User: The target is a putative pre-16S rRNA nuclease from Bacteroidota: MARILALDYGGKRTGIATTDPLQIIATPLITVETKDLMDYLSKYISSEEVSDIVVGQPTRHDGSLSPIEEKIVEFIQDFTKTHPSVKIHRINEMYSSKDAMQALIKSGVKRMGRRDKKLLDSTAATLLLQEFLYD

The starting design is an 82-residue minibinder: DRERFLDSVREEMRPAIAFARRLYADEPGVVLMFIVNLVSERTGERRPVPLFVEITGKSDEEIERGIEEMVAEVDRALLELN

The two are predicted to dock like this:
């Protein structure tokens, strides 16, 4: 089987999470600058088998789509031209169980001392990925 | 097969940990998270199991012990589900 990736696309930085090839485990991978995202993904896919990418649909607090959605759609269009065999999925972040899972993770970790900010960004991508796998 | 599943978890955790150790080599206090998705053979119930291992400032032996602790937690969760 192949890995599934998730992207927490931001204007400046994008968090990336990955599964194992059996799609049983979700884990943070890396946070990259968004301008480097296409190059990073192409490099990753050249060495790892990826069948699916989950991309969040960020929302405003009123439930409408974030202004960044236009850039996300453009990115997906460009990505699909280069990697047409990879299936793209969207998760609307308004209806995500992300906050409940993040609270569980925080209580389970307890205080680990210093926190890596890049790992925190990738944690959000991990929760998107987990939402896709769990459903 | 329970033993095959647990071996698969080990085999997948190791390269993810190795990658993260290289990426965060200069950052103290880094903890890597895994979410292992279990499915009950008895009920079909799904149970996500969040697991954690501190990866910076650790020897290879400490990392291997951390892997085995996480696998033991998965095993206990499987027994509870089934």
């Amino acid at each position: 089987m192949a890995r599934i990736l998730a992207l927490d696309y931001g204007g400046k930085r994008t968090g990336i999470a990955t599964t194992d090839p059996l799609q049983i485990i979700a884990t943070p991978l890396i946070t990259v600058e968004t301008k480097d995202l296409m190059d990073y993904l192409s490099k990753y896919i050249s060495s790892e088998e990826v069948s699916d990418i989950v991309v969040g649909q960020p929302t405003r607090h009123d439930g409408s789509l974030s202004p960044i959605e236009e850039k996300i759609v453009e990115f997906i269009q460009d990505f699909t031209k280069t990697h047409p065999s990879v299936k793209i999925h969207r998760i609307n972040e308004m209806y995500s169980s992300k906050d409940a899972m993040q609270a569980l993770i925080k209580s389970g970790v307890k205080r680990m001392g210093r926190r890596d900010k890049k790992l925190l960004d990738s944690t959000a991508a991990t929760l998107l990925l987990q939402e896709f796998l769990y459903d | 097969d329970r033993e095959r599943f647990l071996d698969s978890v080990r085999e997948e955790m190791r390269p993810a940990i190795a990658f993260a150790r290289r990426l965060y080599a200069d950052e103290p206090g880094v903890v890597l998270m895994f979410i292992v998705n279990l499915v009950s053979e008895r009920t079909g119930e799904r149970r996500p199991v969040p697991l954690f291992v501190e990866i910076t400032g650790k020897s290879d032996e400490e990392i291997e012990r951390g892997i085995e602790e996480m696998v033991a937690e998965v095993d206990r969760a499987l027994l509870e589900l089934n």

Where do they meet?

Reply: The binder's first strand runs along target Ile24 to Pro28. Its first helix reaches target Asp20, Leu29 and Ile30, while its second strand lies against helical target residues including Ile105 and Tyr134. All structures and binding changes here are computed, not measured.

User: What does arginine in place of Glu12 do?

Reply: It is predicted to be strongly deleterious. Glu12, in the binder's first helix, sits against target Asp20, so reversing its charge might seem attractive. Yet the mutant cannot be placed reliably on the target, leaving no contacts to explain the loss. The starting design remains the parent.

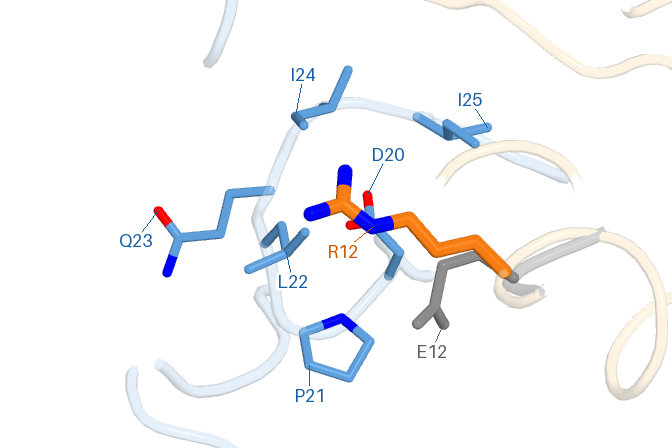
Arginine (orange) in place of Glu12 (gray), overlaid on the parent's pose, with target Asp20 to Ile25 in blue. The close-ups each come from a single predicted structure, whose polar contacts are dashed; only those that persist from model to model count as bonds in the text.

User: And leucine in place of Phe52?

Reply: Predicted affinity is about the same, so the parent stays. This second-strand position keeps target Gly108 and Val109 and trades Ile105 for Met112, suggesting that a smaller hydrophobic side chain can also cover the patch.

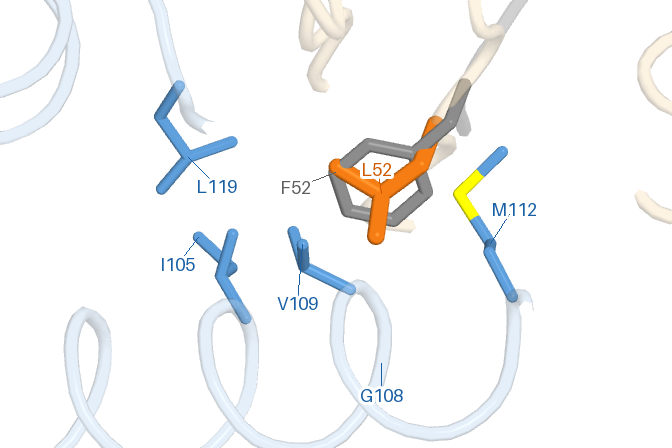
Leucine in place of Phe52, with target Ile105, Gly108, Val109 and Met112.

User: What about proline in place of Glu54?

Reply: That is predicted to be beneficial, and the mutant becomes the parent. The second-strand glutamate has no consistent partner, whereas proline rests against target Met112 and Asp116. Binder Gly29 also gains a backbone hydrogen bond with target Lys117. A rigid, uncharged ring may settle more easily beside the aspartate.

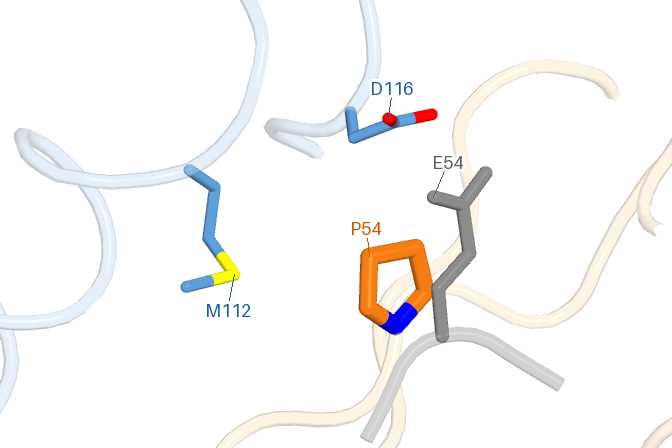
Proline in place of Glu54, with target Met112 and Asp116.

User: And proline in place of Lys58?

Reply: Predicted affinity is lower, so lysine stays. In the parent, this loop residue forms a salt bridge with target Asp116, which proline cannot make. Binder Val31 and Pro54 lose touch with that aspartate too, so the charge pair may steady the region.

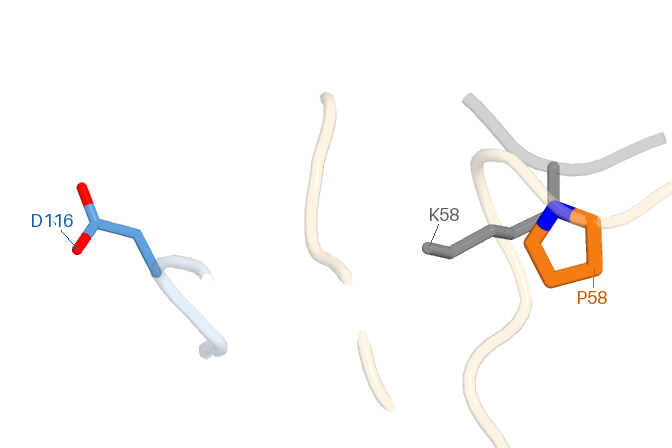
Proline in place of Lys58, with target Asp116.

User: How about glutamine in place of Gly29, with tyrosine in place of Glu73?

Reply: The pair is predicted to be strongly deleterious and is dropped. The loop glycine makes backbone hydrogen bonds with target Lys117 and Lys118, while glutamine only grazes that loop. Position 73, in the second helix, hardly reaches target Arg111 either way. Glycine's backbone freedom may matter, though the replacements are not separated.

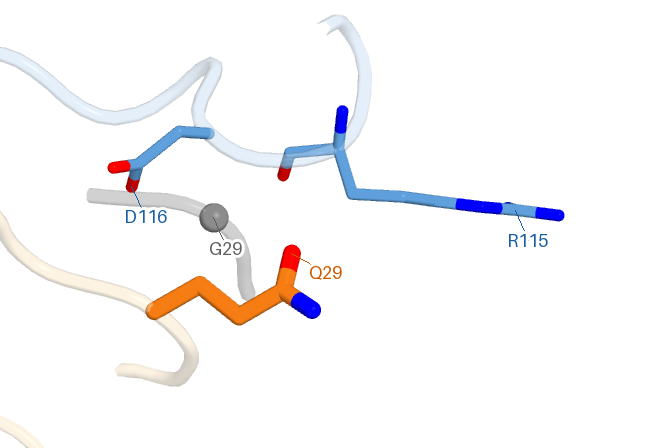
Glutamine in place of Gly29, with target Arg115 and Asp116.

User: What of glutamine in place of Leu32, with valine in place of Pro50?

Reply: Predicted affinity is higher, and both join Pro54 in the parent. On the first strand, leucine lies against target Pro28 and Leu120, which glutamine merely brushes. On the second, proline skims target Leu104, whereas valine meets Ile105. Valine's hydrophobic contact and preference for strands could help, but neither replacement can be credited alone.

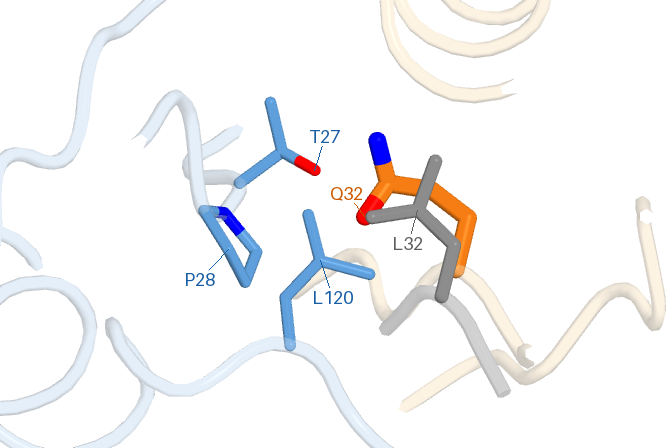
Glutamine in place of Leu32, with target Thr27, Pro28 and Leu120.

User: And methionine in place of Phe19, with aspartate in place of Glu27?

Reply: Together they are predicted to be neutral, and the parent stands. Methionine, in the first helix, keeps target Leu29 and adds Ile30. In the binder's loop, the shorter aspartate loses the salt bridge to target Lys118. Gain and loss may cancel, or both may be small.

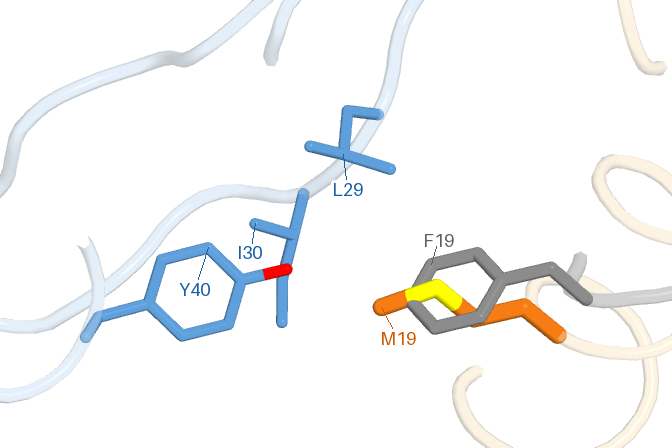
Methionine in place of Phe19, with target Leu29, Ile30 and Tyr40.

User: What happens with serine in place of Pro48 and glutamate in place of Pro54?

Reply: Predicted affinity hardly moves, so both prolines stay. Serine exchanges second-strand packing against target Met101 and Tyr134 for a hydrogen bond to Gln130. Glutamate gives up target Met112 and Asp116 but now forms a salt bridge with Lys117. These polar contacts may offset the lost packing, so the advantage of Pro54 may depend on context.

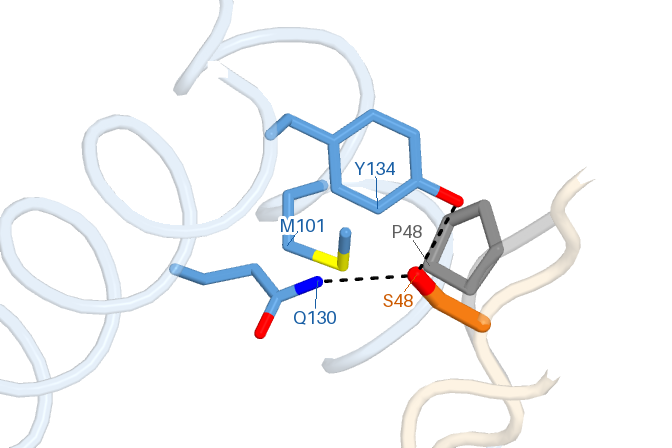
Serine in place of Pro48, with target Met101, Gln130 and Tyr134.

User: And glutamate in place of Leu23?

Reply: It is predicted to be neutral and is not kept. Both side chains reach from the first helix to target Ile30, so glutamate's carbon stem may be enough for that contact.

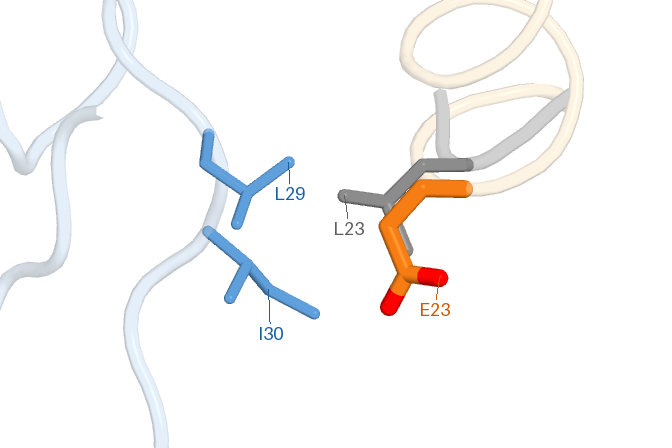
Glutamate in place of Leu23, with target Leu29 and Ile30.

User: What about leucine in place of Ala20, with histidine in place of Arg46?

Reply: This mutant is predicted to be deleterious and is set aside. Position 20, in the first helix, stays at the fringe of the interface. On the second strand, histidine still lies against target Tyr134 but loses arginine's hydrogen bonds to it, and binder Pro48 parts from that tyrosine. A looser hold there is a plausible cause, though the leucine may contribute.

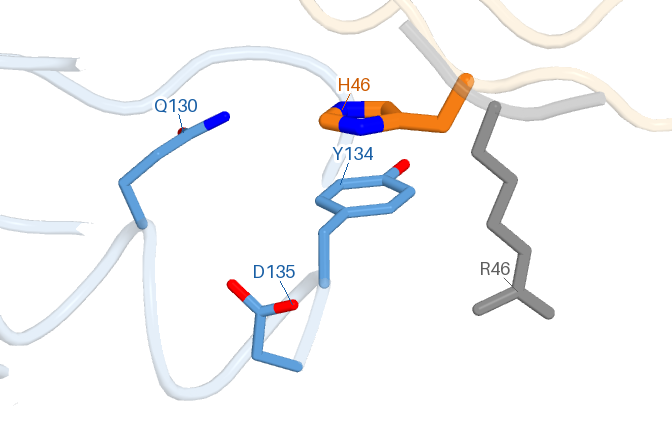
Histidine in place of Arg46, with target Gln130, Tyr134 and Asp135.

User: And isoleucine in place of Gln32?

Reply: Predicted affinity is much lower, so glutamine stays. Isoleucine sits more firmly against target Leu120, but binder Val31 and Pro54 lose target Asp116. Since leucine is tolerated here in earlier parents, the trouble may be branching close to the backbone more than hydrophobicity.

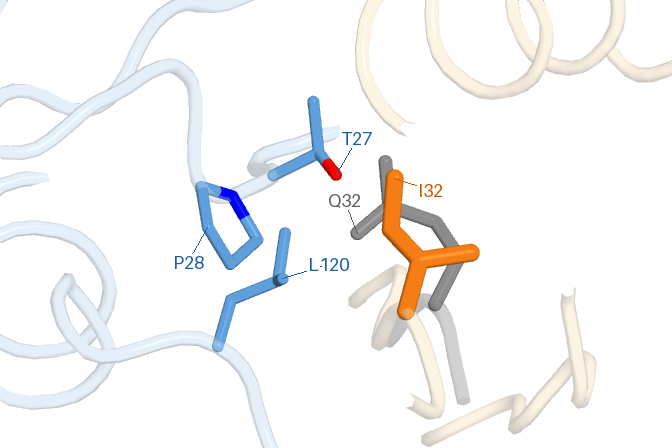
Isoleucine in place of Gln32, with target Thr27, Pro28 and Leu120.

User: What does arginine in place of Glu45 do?

Reply: The charge reversal is predicted to be neutral, leaving the parent as it is. Neither side chain at this second-strand position makes lasting contact with the target.

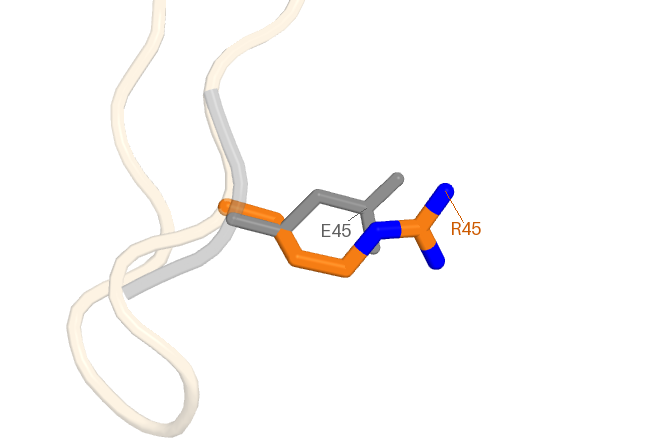
Arginine in place of Glu45, with no target residue near enough to draw.

User: How about proline in place of Glu27, with serine in place of Asn37?

Reply: They are predicted to be strongly deleterious, and neither is kept. In the parent, Glu27 pairs with target Lys118, and first-strand Asn37 hydrogen-bonds to target Gln130. Proline removes the charge and serine has less reach, but the mutant has no trustworthy modelled position, so the cause is uncertain.

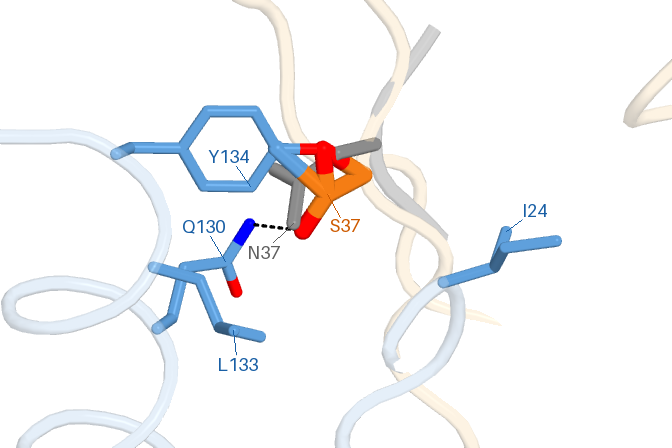
Serine in place of Asn37, with target Ile24, Gln130, Leu133 and Tyr134.

User: And aspartate in place of Val30, with isoleucine in place of Arg47?

Reply: Predicted affinity is lower, and the parent is retained. The loop valine only skims target Lys118 and Leu120, while aspartate brings a negative charge near target Asp116, and binder Gly29 loses both backbone bonds. On the second strand, isoleucine gives up just a glancing contact with target Tyr134. Repulsion seems the likelier cause, though it is not isolated.

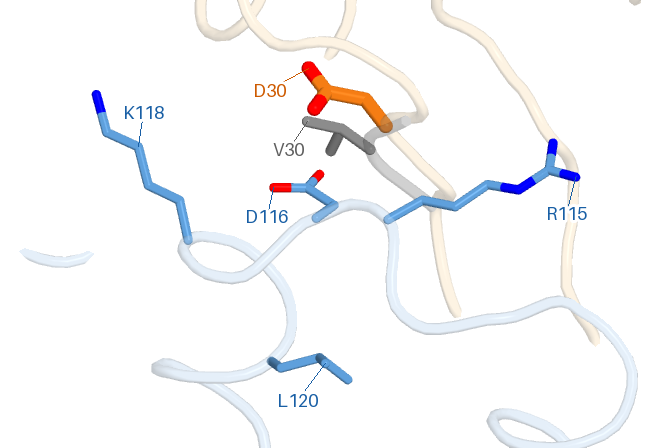
Aspartate in place of Val30, with target Arg115, Asp116, Lys118 and Leu120.

User: What of tyrosine in place of Gly29?

Reply: It is predicted to be strongly deleterious, so glycine stays. The parent bonds here to the backbone of target Lys117 and Lys118, while the mutant yields no dependable arrangement. Together with the glutamine mutant, this suggests that the loop needs glycine's small size or flexibility.

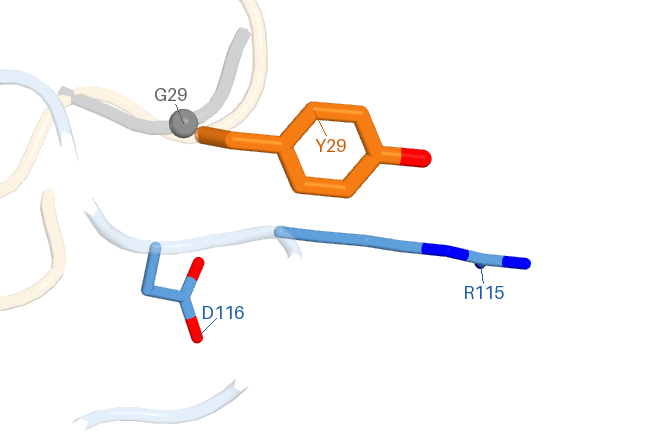
Tyrosine in place of Gly29, overlaid on the parent's pose, with target Arg115 and Asp116.

User: And isoleucine in place of Phe19, with arginine in place of Tyr24?

Reply: Predicted affinity is lower, so both first-helix replacements are dropped. Isoleucine scarcely reaches target Leu29, which phenylalanine and methionine both cover. Arginine keeps tyrosine's contact with target Leu120 but puts a charge beside that hydrophobic residue. Either could be responsible.

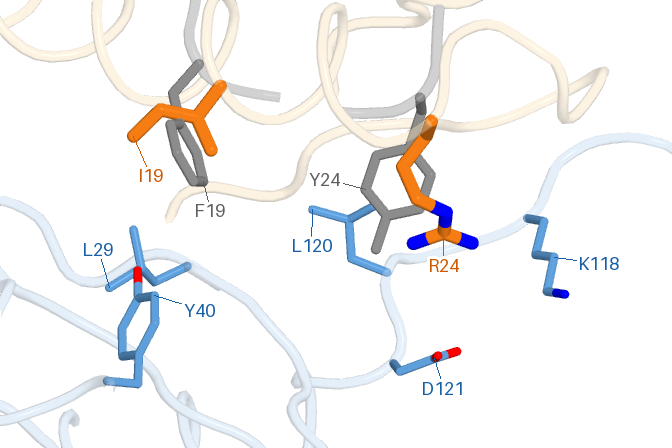
Arginine in place of Tyr24 and isoleucine in place of Phe19, with target Leu29, Tyr40 and Leu120.

User: What about tyrosine in place of Ser8?

Reply: It is predicted to be beneficial and enters the parent. Serine, in the first helix, only brushes target Leu22 and Ile24. Tyrosine lies against target Asp20 and Leu22, hydrogen-bonding to the former and to the latter's backbone. Binder Asn37 also regains a backbone bond with target Ile24. A long ring with a hydroxyl tip seems to suit this partly polar loop.

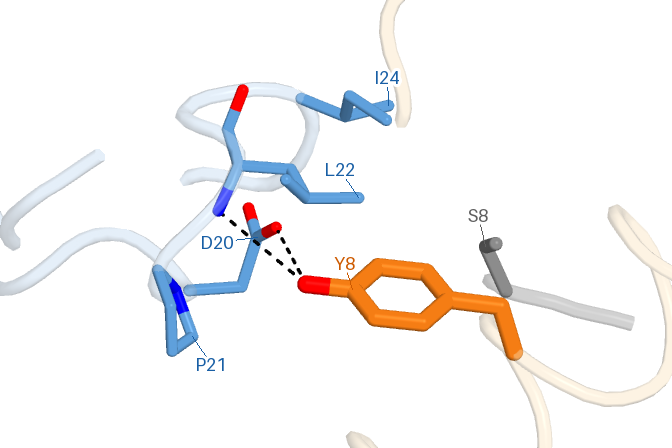
Tyrosine in place of Ser8, with target Asp20, Pro21, Leu22 and Ile24.

User: And threonine in place of Pro28, with arginine in place of Met33?

Reply: The combination is predicted to be deleterious and is not kept. Binder loop position 28 grazes target Lys118 either way. On the first strand, arginine keeps target Thr27 and Ile105 and adds a hydrogen bond to Thr123, but loses methionine's packing against target Pro28 and Thr126. A charge may fit poorly there, although losing the loop proline could also matter.

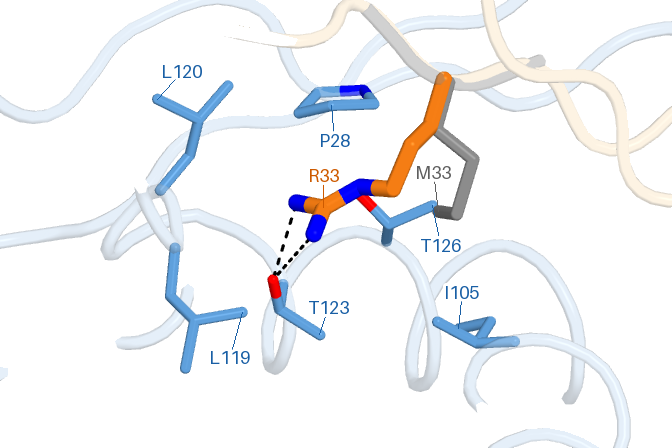
Arginine in place of Met33, with target Pro28, Ile105, Thr123 and Thr126.

User: What does valine in place of Arg47 do?

Reply: Predicted affinity is essentially unchanged, and the parent stays. Only a faint contact with target Tyr134 disappears. This supports suspecting binder Asp30 in the earlier pair, although that mutant has isoleucine here.

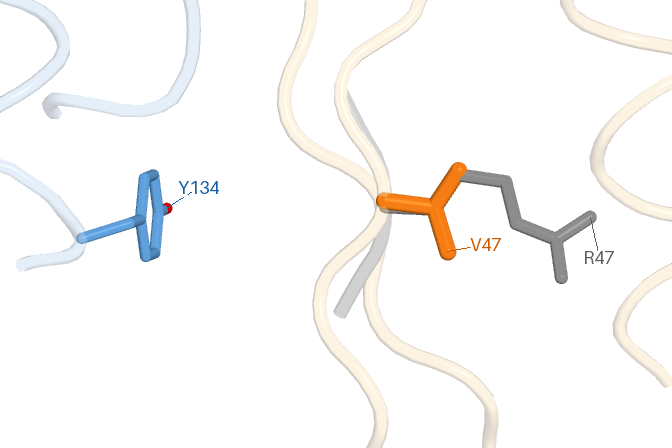
Valine in place of Arg47, with target Tyr134.

User: Which design comes out best overall?

Reply: The one carrying Tyr8, Gln32, Val50 and Pro54, whose predicted affinity is much higher than the starting design's: DRERFLDYVREEMRPAIAFARRLYADEPGVVQMFIVNLVSERTGERRPVVLFVPITGKSDEEIERGIEEMVAEVDRALLELN

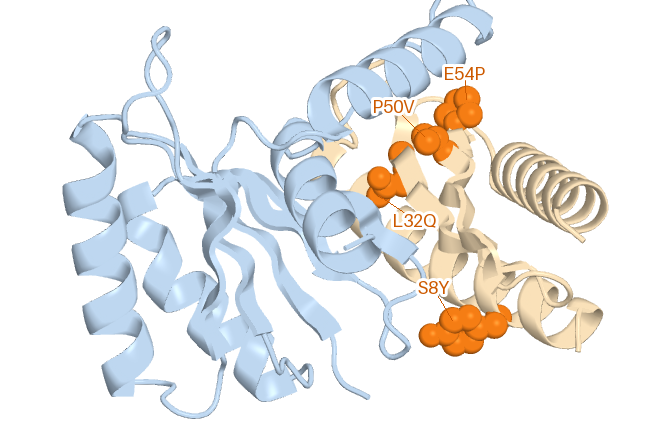
The final complex, with the target pale blue, the binder pale orange and side chains that differ from the start as orange spheres.

User: So what does this target want from a binder?

Reply: The predictions favor a strand that pairs with the backbone of target Ile24 to Thr27, with hydrophobic side chains at binder positions 31 and 33 to 36, and Asn37 reaching target Gln130. Glutamine is much preferred to isoleucine at binder position 32.

On the binder's first helix, they favor Tyr8 beside target Asp20 and Leu22, a long hydrophobic residue at 19 against target Leu29, and Tyr24 against target Leu120. On the second strand, Arg46 holds target Tyr134, while Val50, phenylalanine or leucine at 52, and Pro54 cover the target from Leu104 to Asp116. In the binder's loops, Gly29 bonds to the target's backbone and Lys58 pairs with target Asp116.

They disfavor a bulky residue at binder position 29, arginine at 12 and proline at 58. Judging from paired replacements only, aspartate at 30, arginine at 33, serine at 37 and histidine at 46 also look best avoided. Positions 23, 45 and 47 tolerate the single replacements tried.